Student: What surface does this 78-residue minibinder cover on its target, a ribonucleoside-diphosphate reductase from a viral metagenome?

Target: MDALPRERLPHTREGVTRKLCLAGHEAYVTVNAYPDGRVGEMFMTLVGESGTEAQMYANAALQAASIALQYGAPLRSFVEHWRGTHADVCGFTGDTAMPSATGMLDLLAQWLQREWPEQASGASLPPPEREDNDGQSTD

Starting binder: QSAAELFLEALDQLPTVRTKNTKKNKRARQMFKRARKRAKKEGNTPLAIAIQILMRIFGLDDDDDDDDDDAFLLLFLA

Computed backbone of the complex, before any changes:
């Protein structure tokens, strides 16, 4: 009776899909947010890795992180741990904003810090300069 | 205390920098094991699996005491 409830995302979700490149390997990451802008779901598809163990690892890692987020875990817990994670696939990204990474999870963490800086990197600070991305819940 | 609450507390025990510090890793590992055991007891299989996966990803598992259904997770170590 005193269990912390899981907060599920609505049926229609707002988010982004980002291509990440690292040392010639490519991935697509989808991040979906709750109507209030909190990241609530992430998944990753490794290009050319369908049915492989690497894709199974990516599925498991992002699914576990998504479940944690839906139980109220802060995004920064994952970002801070993924930053600097070393893997055999490491090197240059071809993106001047994030020119190198020690692994695909490190690159994902760098990207999350850029896109959701308040959630991914820290204590609550005054809101950054806002554009127009409010994310609206619909019925 | 529910499994989800124990799990959130376990996340707070993670060091802010990935580290080889065995004292901080032992504390975090114990909290994650407690949360996982509680999730299994509550029948919350998705949370139990998520906790086990995260322990592997964070380098917090030390051995395989009684986790026979962890064979799925062993495929994830590269």

Tutor: It covers a largely nonpolar patch of target helices and loops, including Ala64, Tyr71, Phe78 and His81, mainly with its own first and third helices. All structures and binding effects here are model predictions, not experimental findings.

Student: Binder Ser2 rests on target Ala3. Which binds more strongly, Ser2→Tyr or the starting design?

Tutor: The start is predicted to bind more strongly. The variant has no reliable pose, so the cause is unclear.

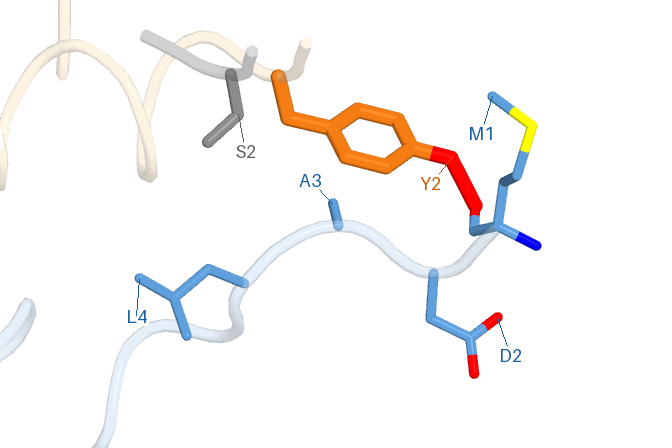
Ser2→Tyr near target Ala3 and Leu4, with the old side chain gray, the new one orange and target residues blue. These views use one predicted model apiece and draw its polar contacts as dashes; a bond that most other predictions lack is treated as absent in the text.

Student: Binder Leu8 touches target Gly72 and Ala73, and Leu11 touches Ala73. How does Leu8→Phe with Leu11→Arg compare?

Tutor: It falls far short in predicted affinity. No dependable pose emerges; bulk or charge may suit this loop poorly.

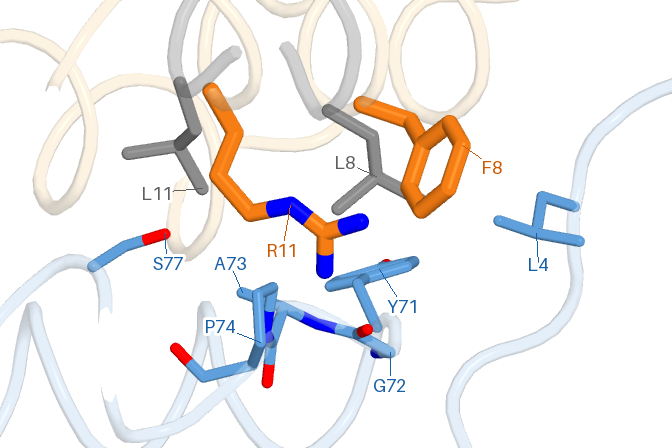
Leu8→Phe and Leu11→Arg, overlaid on the earlier pose, near target Gly72 and Ala73.

Student: Binder Leu74 and Ala78 make no lasting target contact. Does Leu74→Phe with Ala78→Leu weaken binding?

Tutor: No, predicted binding is about the same. Neither replacement engages the target, which probably explains it. The start remains the current lead.

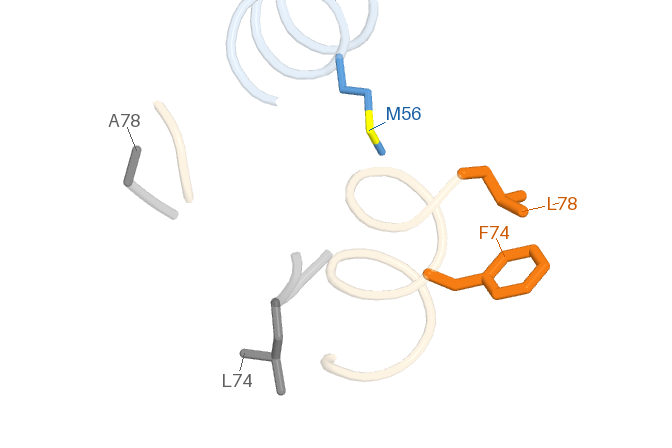
Leu74→Phe and Ala78→Leu, with the old binder overlaid on the new pose, near target Met56.

Student: Binder Val17 has no steady contact, while Leu54 lies against target Ala64 and Phe78. Would Val17→Pro with Leu54→Ile compromise the hold?

Tutor: Unlikely; it is predicted to tighten, and both edits enter the current lead. Ile54 keeps the same partners and Pro17 makes no steady contact, so the contacts neither explain the gain nor assign credit.

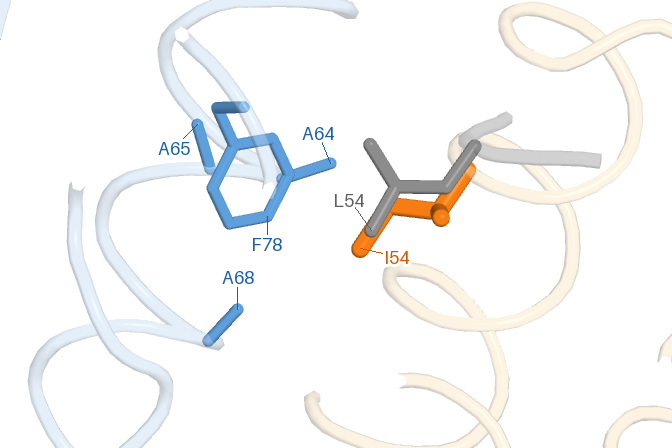
Leu54→Ile beside target Ala64 and Phe78.

Student: Binder Glu5 meets target Leu4, and Leu77 grazes Met56, Asn59 and Ala60. How would Glu5→Tyr with Leu77→Ile change engagement?

Tutor: Predicted engagement weakens greatly. The pose becomes uncertain, and neither edit can be singled out.

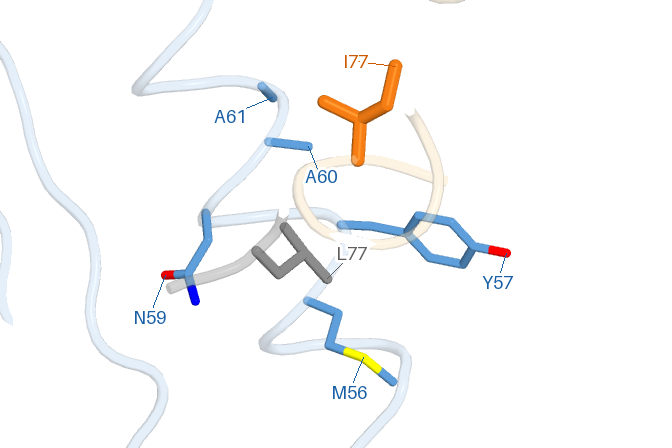
Leu77→Ile, overlaid on the earlier pose, near target Met56, Asn59 and Ala60.

Student: Binder Leu47 leans on target Tyr71, and Phe58 on Phe78 and His81. Which is stronger, Leu47→Ile with Phe58→Tyr or the current lead?

Tutor: The current lead is predicted to be stronger. Ile47 keeps Tyr71, but Tyr58 retains only His81. Binder Leu11 shifts from Ala73 to Phe78, Pro17 reaches His81, and Leu14's backbone hydrogen-bonds to His81. The added hydroxyl may suit this nonpolar spot poorly, though Ile47 could also contribute.

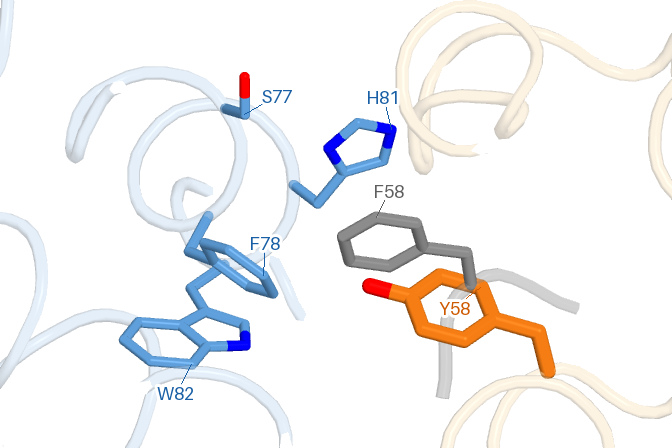
Phe58→Tyr beside target Phe78 and His81.

Student: Binder Glu5 touches target Leu4, and Leu73 has no steady partner. How does Glu5→Trp with Leu73→Trp compare?

Tutor: It closely matches the current lead in predicted affinity and is not kept. Trp5 still touches Leu4, and Trp73 finds no partner. Position 5 seems to accept a large ring without obvious benefit.

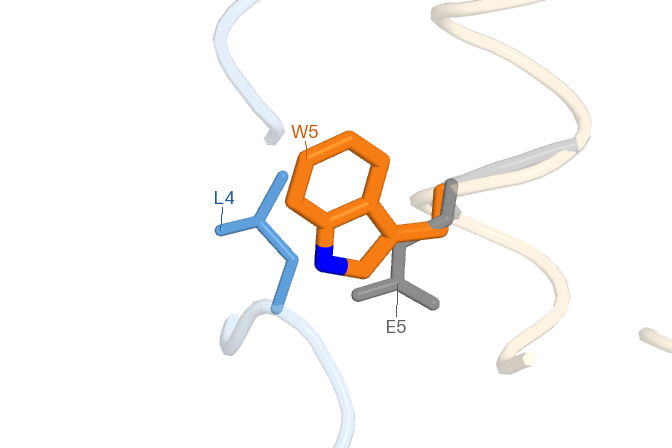
Glu5→Trp beside target Leu4.

Student: Binder Ile54 sits against target Ala64 and Phe78, and Leu74 brushes Met56. Does Ile54→Phe with Leu74→Ala weaken binding?

Tutor: Yes, predicted binding is far weaker. No trustworthy pose remains. The ring may crowd the interface, but this pair cannot establish that.

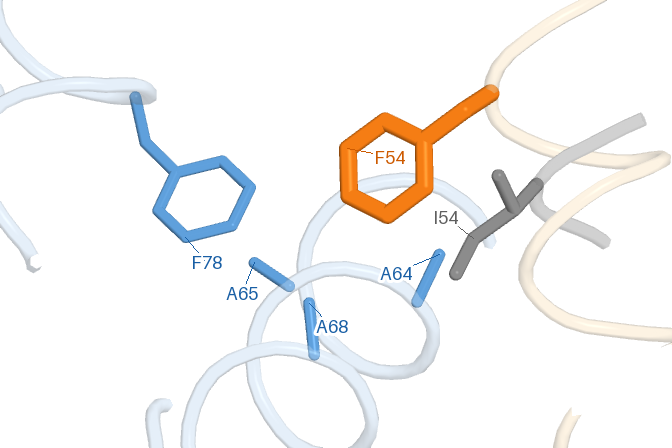
Ile54→Phe among target Ala64, Ala65, Ala68 and Phe78.

Student: Would Leu47→Asn, at the binder's contact with target Tyr71, compromise the hold?

Tutor: Yes, severely, by prediction. The binder has no settled placement. A small polar amide probably cannot cover the tyrosine ring as leucine does.

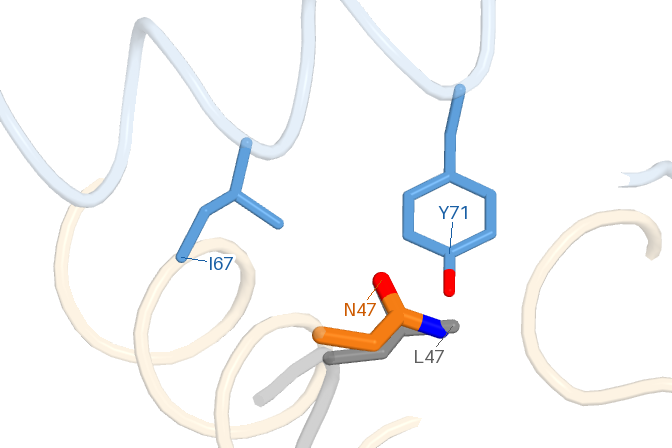
Leu47→Asn, overlaid on the earlier pose, near target Ile67 and Tyr71.

Student: Binder Leu11 rests on target Ala73. How would Leu11→Arg alone change engagement?

Tutor: Predicted engagement weakens sharply. Again the pose is unreliable, perhaps because a charge replaces a nonpolar contact. This edit could account for the earlier paired loss, leaving the effect of Leu8→Phe unknown.

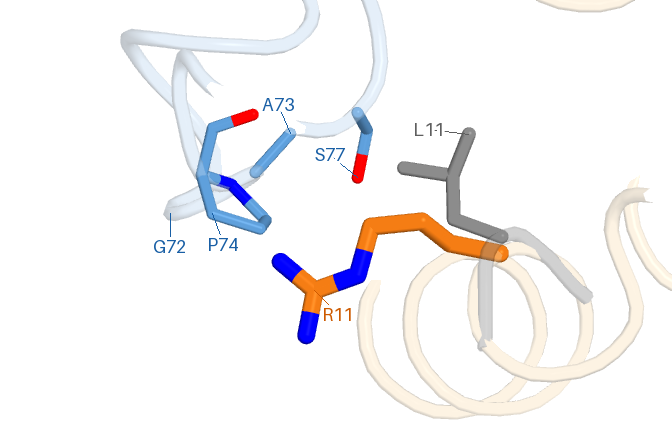
Leu11→Arg, overlaid on the earlier pose, near target Ala73 and Ser77.

Student: Binder Leu14 began against target His81 but has no steady contact in the current lead. Which is stronger, Leu14→Ala or that lead?

Tutor: The variant is predicted to be stronger and becomes the current lead. Ala14 only skims His81, but binder Thr16 now meets Glu80 and Pro17 meets His81. Trimming the side chain may let this loop settle against the target.

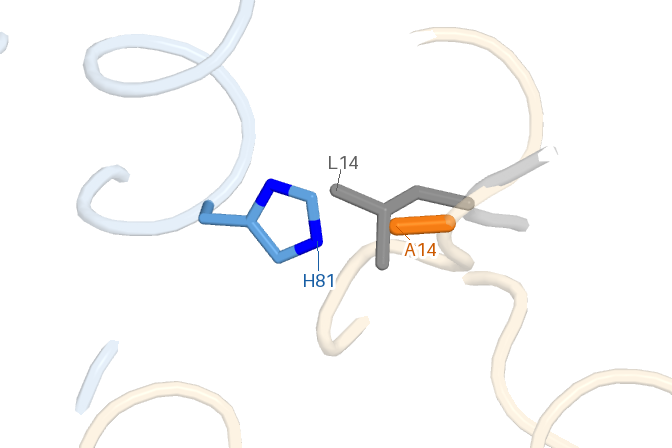
Leu14→Ala near target His81.

Student: Binder Ala50 nestles against target Ala64 and Ile67. How does Ala50→Lys compare?

Tutor: Its predicted affinity falls far short. There is no convincing pose; a long, charged side chain probably cannot fit where a methyl group lies between helices.

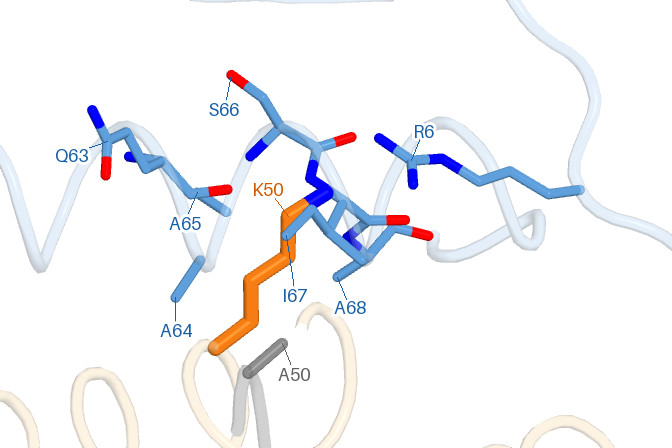
Ala50→Lys, overlaid on the earlier pose, near target Ala64 and Ile67.

Student: Binder Leu11 now lightly touches target Ala73 and Ser77, and Ile57 contacts Ala61. Does Leu11→Asp with Ile57→Leu weaken binding?

Tutor: Yes, predicted binding is much weaker. The placement is uncertain. Charge at position 11 is a plausible cause, given the arginine result, but Leu57 may contribute.

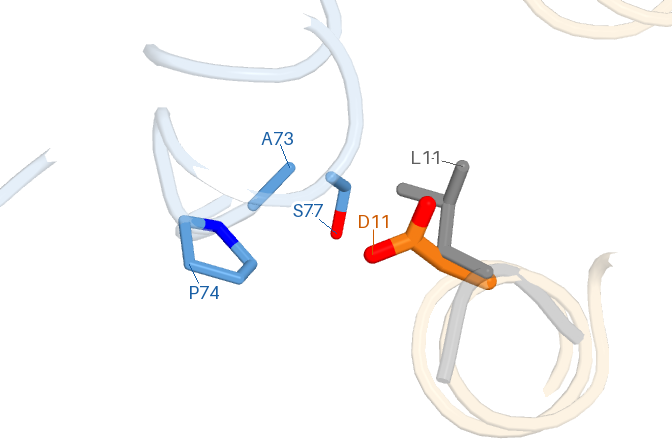
Leu11→Asp, overlaid on the earlier pose, near target Ala73 and Ser77.

Student: Binder Ala4 tucks against target Leu4 and Tyr71. Would Ala4→Phe compromise the hold?

Tutor: Yes, a large loss is predicted. No reliable pose survives, suggesting too little room for a ring.

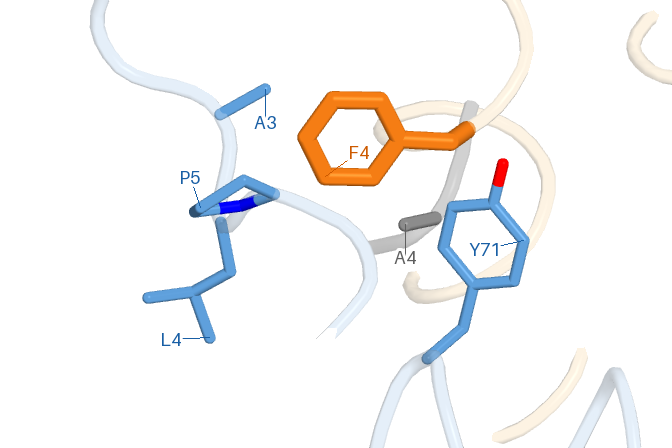
Ala4→Phe near target Leu4 and Tyr71.

Student: Binder Ile54 contacts target Ala64 and Phe78, while Leu75 has no steady contact. How would Ile54→Phe with Leu75→Gly change engagement?

Tutor: Predicted engagement weakens greatly. Phe54 adds Ala65 and Ala68, and binder Ala14's backbone hydrogen-bonds to His81, but binder Phe58 loses target Phe78. Gly75 stays out of contact. The ring may displace its neighbour, although glycine could also destabilize the binder's fourth helix. More contacts need not mean a better fit.

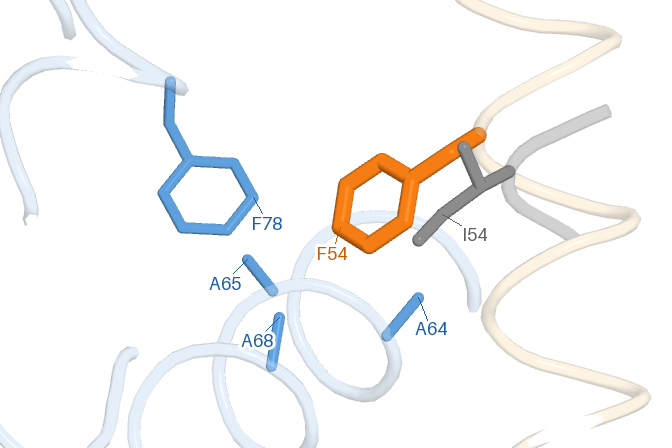
Ile54→Phe among target Ala64, Ala65, Ala68 and Phe78.

Student: Binder Leu47 still covers target Tyr71. Which is stronger, Leu47→Arg or the current lead?

Tutor: The current lead is predicted to be far stronger. The variant lacks a dependable pose. Arginine can stack on aromatic rings, but together with the asparagine result this suggests a need for nonpolar packing.

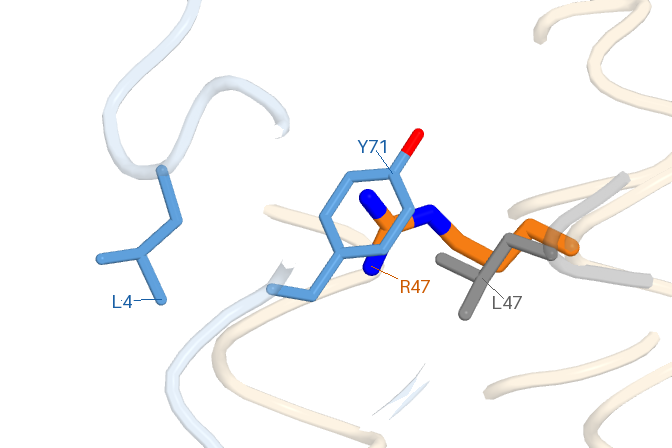
Leu47→Arg, overlaid on the earlier pose, near target Leu4 and Tyr71.

Student: Binder Pro17 rests on target His81, and Ile54 on Ala64 and Phe78. How does Pro17→Arg with Ile54→Leu compare?

Tutor: It falls short in predicted affinity. Arg17 only grazes His81, while Leu54 keeps both partners. Losing proline's compact, rigid ring may loosen the loop, or isoleucine may fit better; the pair cannot separate these.

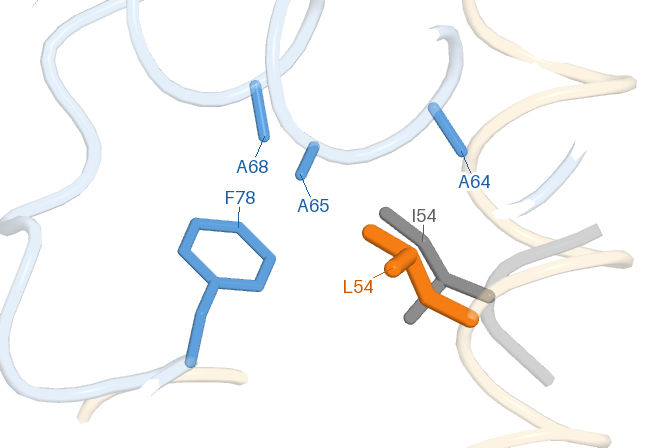
Ile54→Leu beside target Ala64 and Phe78.

Student: Binder Ile57 touches target Ala61. Does Ile57→Met weaken binding?

Tutor: No, predicted binding is stronger, and this becomes the current lead. Met57 keeps Ala61 and also reaches Trp82. Its longer, flexible side chain probably bridges a gap to that ring.

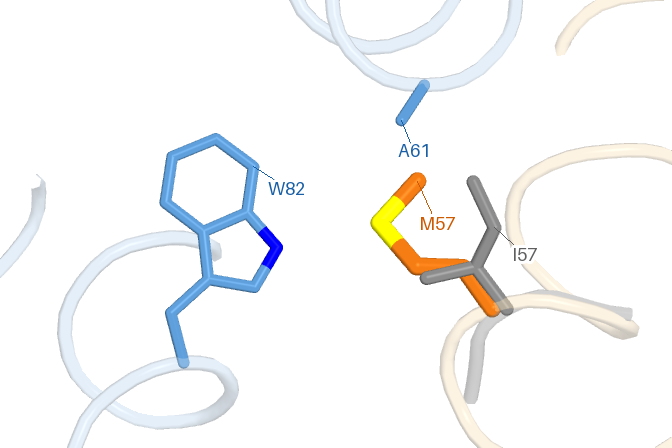
Ile57→Met beside target Ala61 and Trp82.

Student: Which design is best overall?

Tutor: The one carrying Leu14→Ala, Val17→Pro, Leu54→Ile and Ile57→Met. It is predicted to bind far better than the start, with a confidently modelled interface.

Final binder: QSAAELFLEALDQAPTPRTKNTKKNKRARQMFKRARKRAKKEGNTPLAIAIQIIMRMFGLDDDDDDDDDDAFLLLFLA

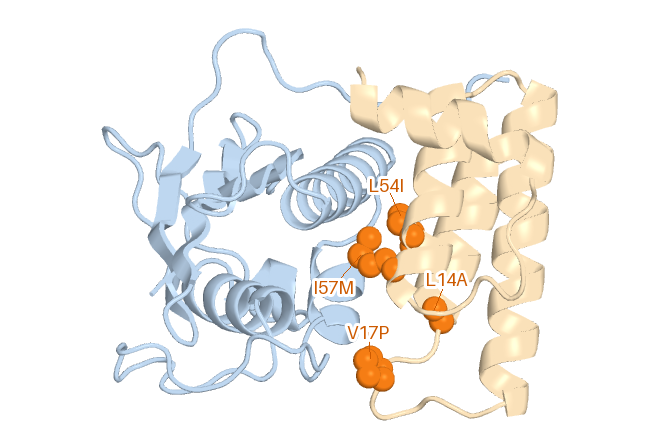
The final complex, with the target pale blue, the binder pale orange and side chains changed from the start as orange spheres.

Student: What does this target want from a binder?

Tutor: The predictions favor closely fitted nonpolar side chains. On the binder's third helix, that means Leu47 on target Tyr71, small Ala50 against Ala64 and Ile67, Ile54 and Phe58 on Phe78, and Met57 reaching Trp82. Binder Ile53 on Ala60 and Ala64, Phe7 on Ala68, and Asn44's hydrogen bond to Tyr71 also persist, though no edit tests them.

On the first helix, they favor small Ala4 and retain Leu8 and Leu11 by target Ala73. In the following loop, Ala14 appears to help Thr16 and Pro17 meet target Glu80 and His81.

They disfavor charge at binder positions 11 and 50, polar or charged groups at 47, and large rings at 2, 4 and probably 54. Adding bulk where the binder makes no steady contact brings no predicted gain.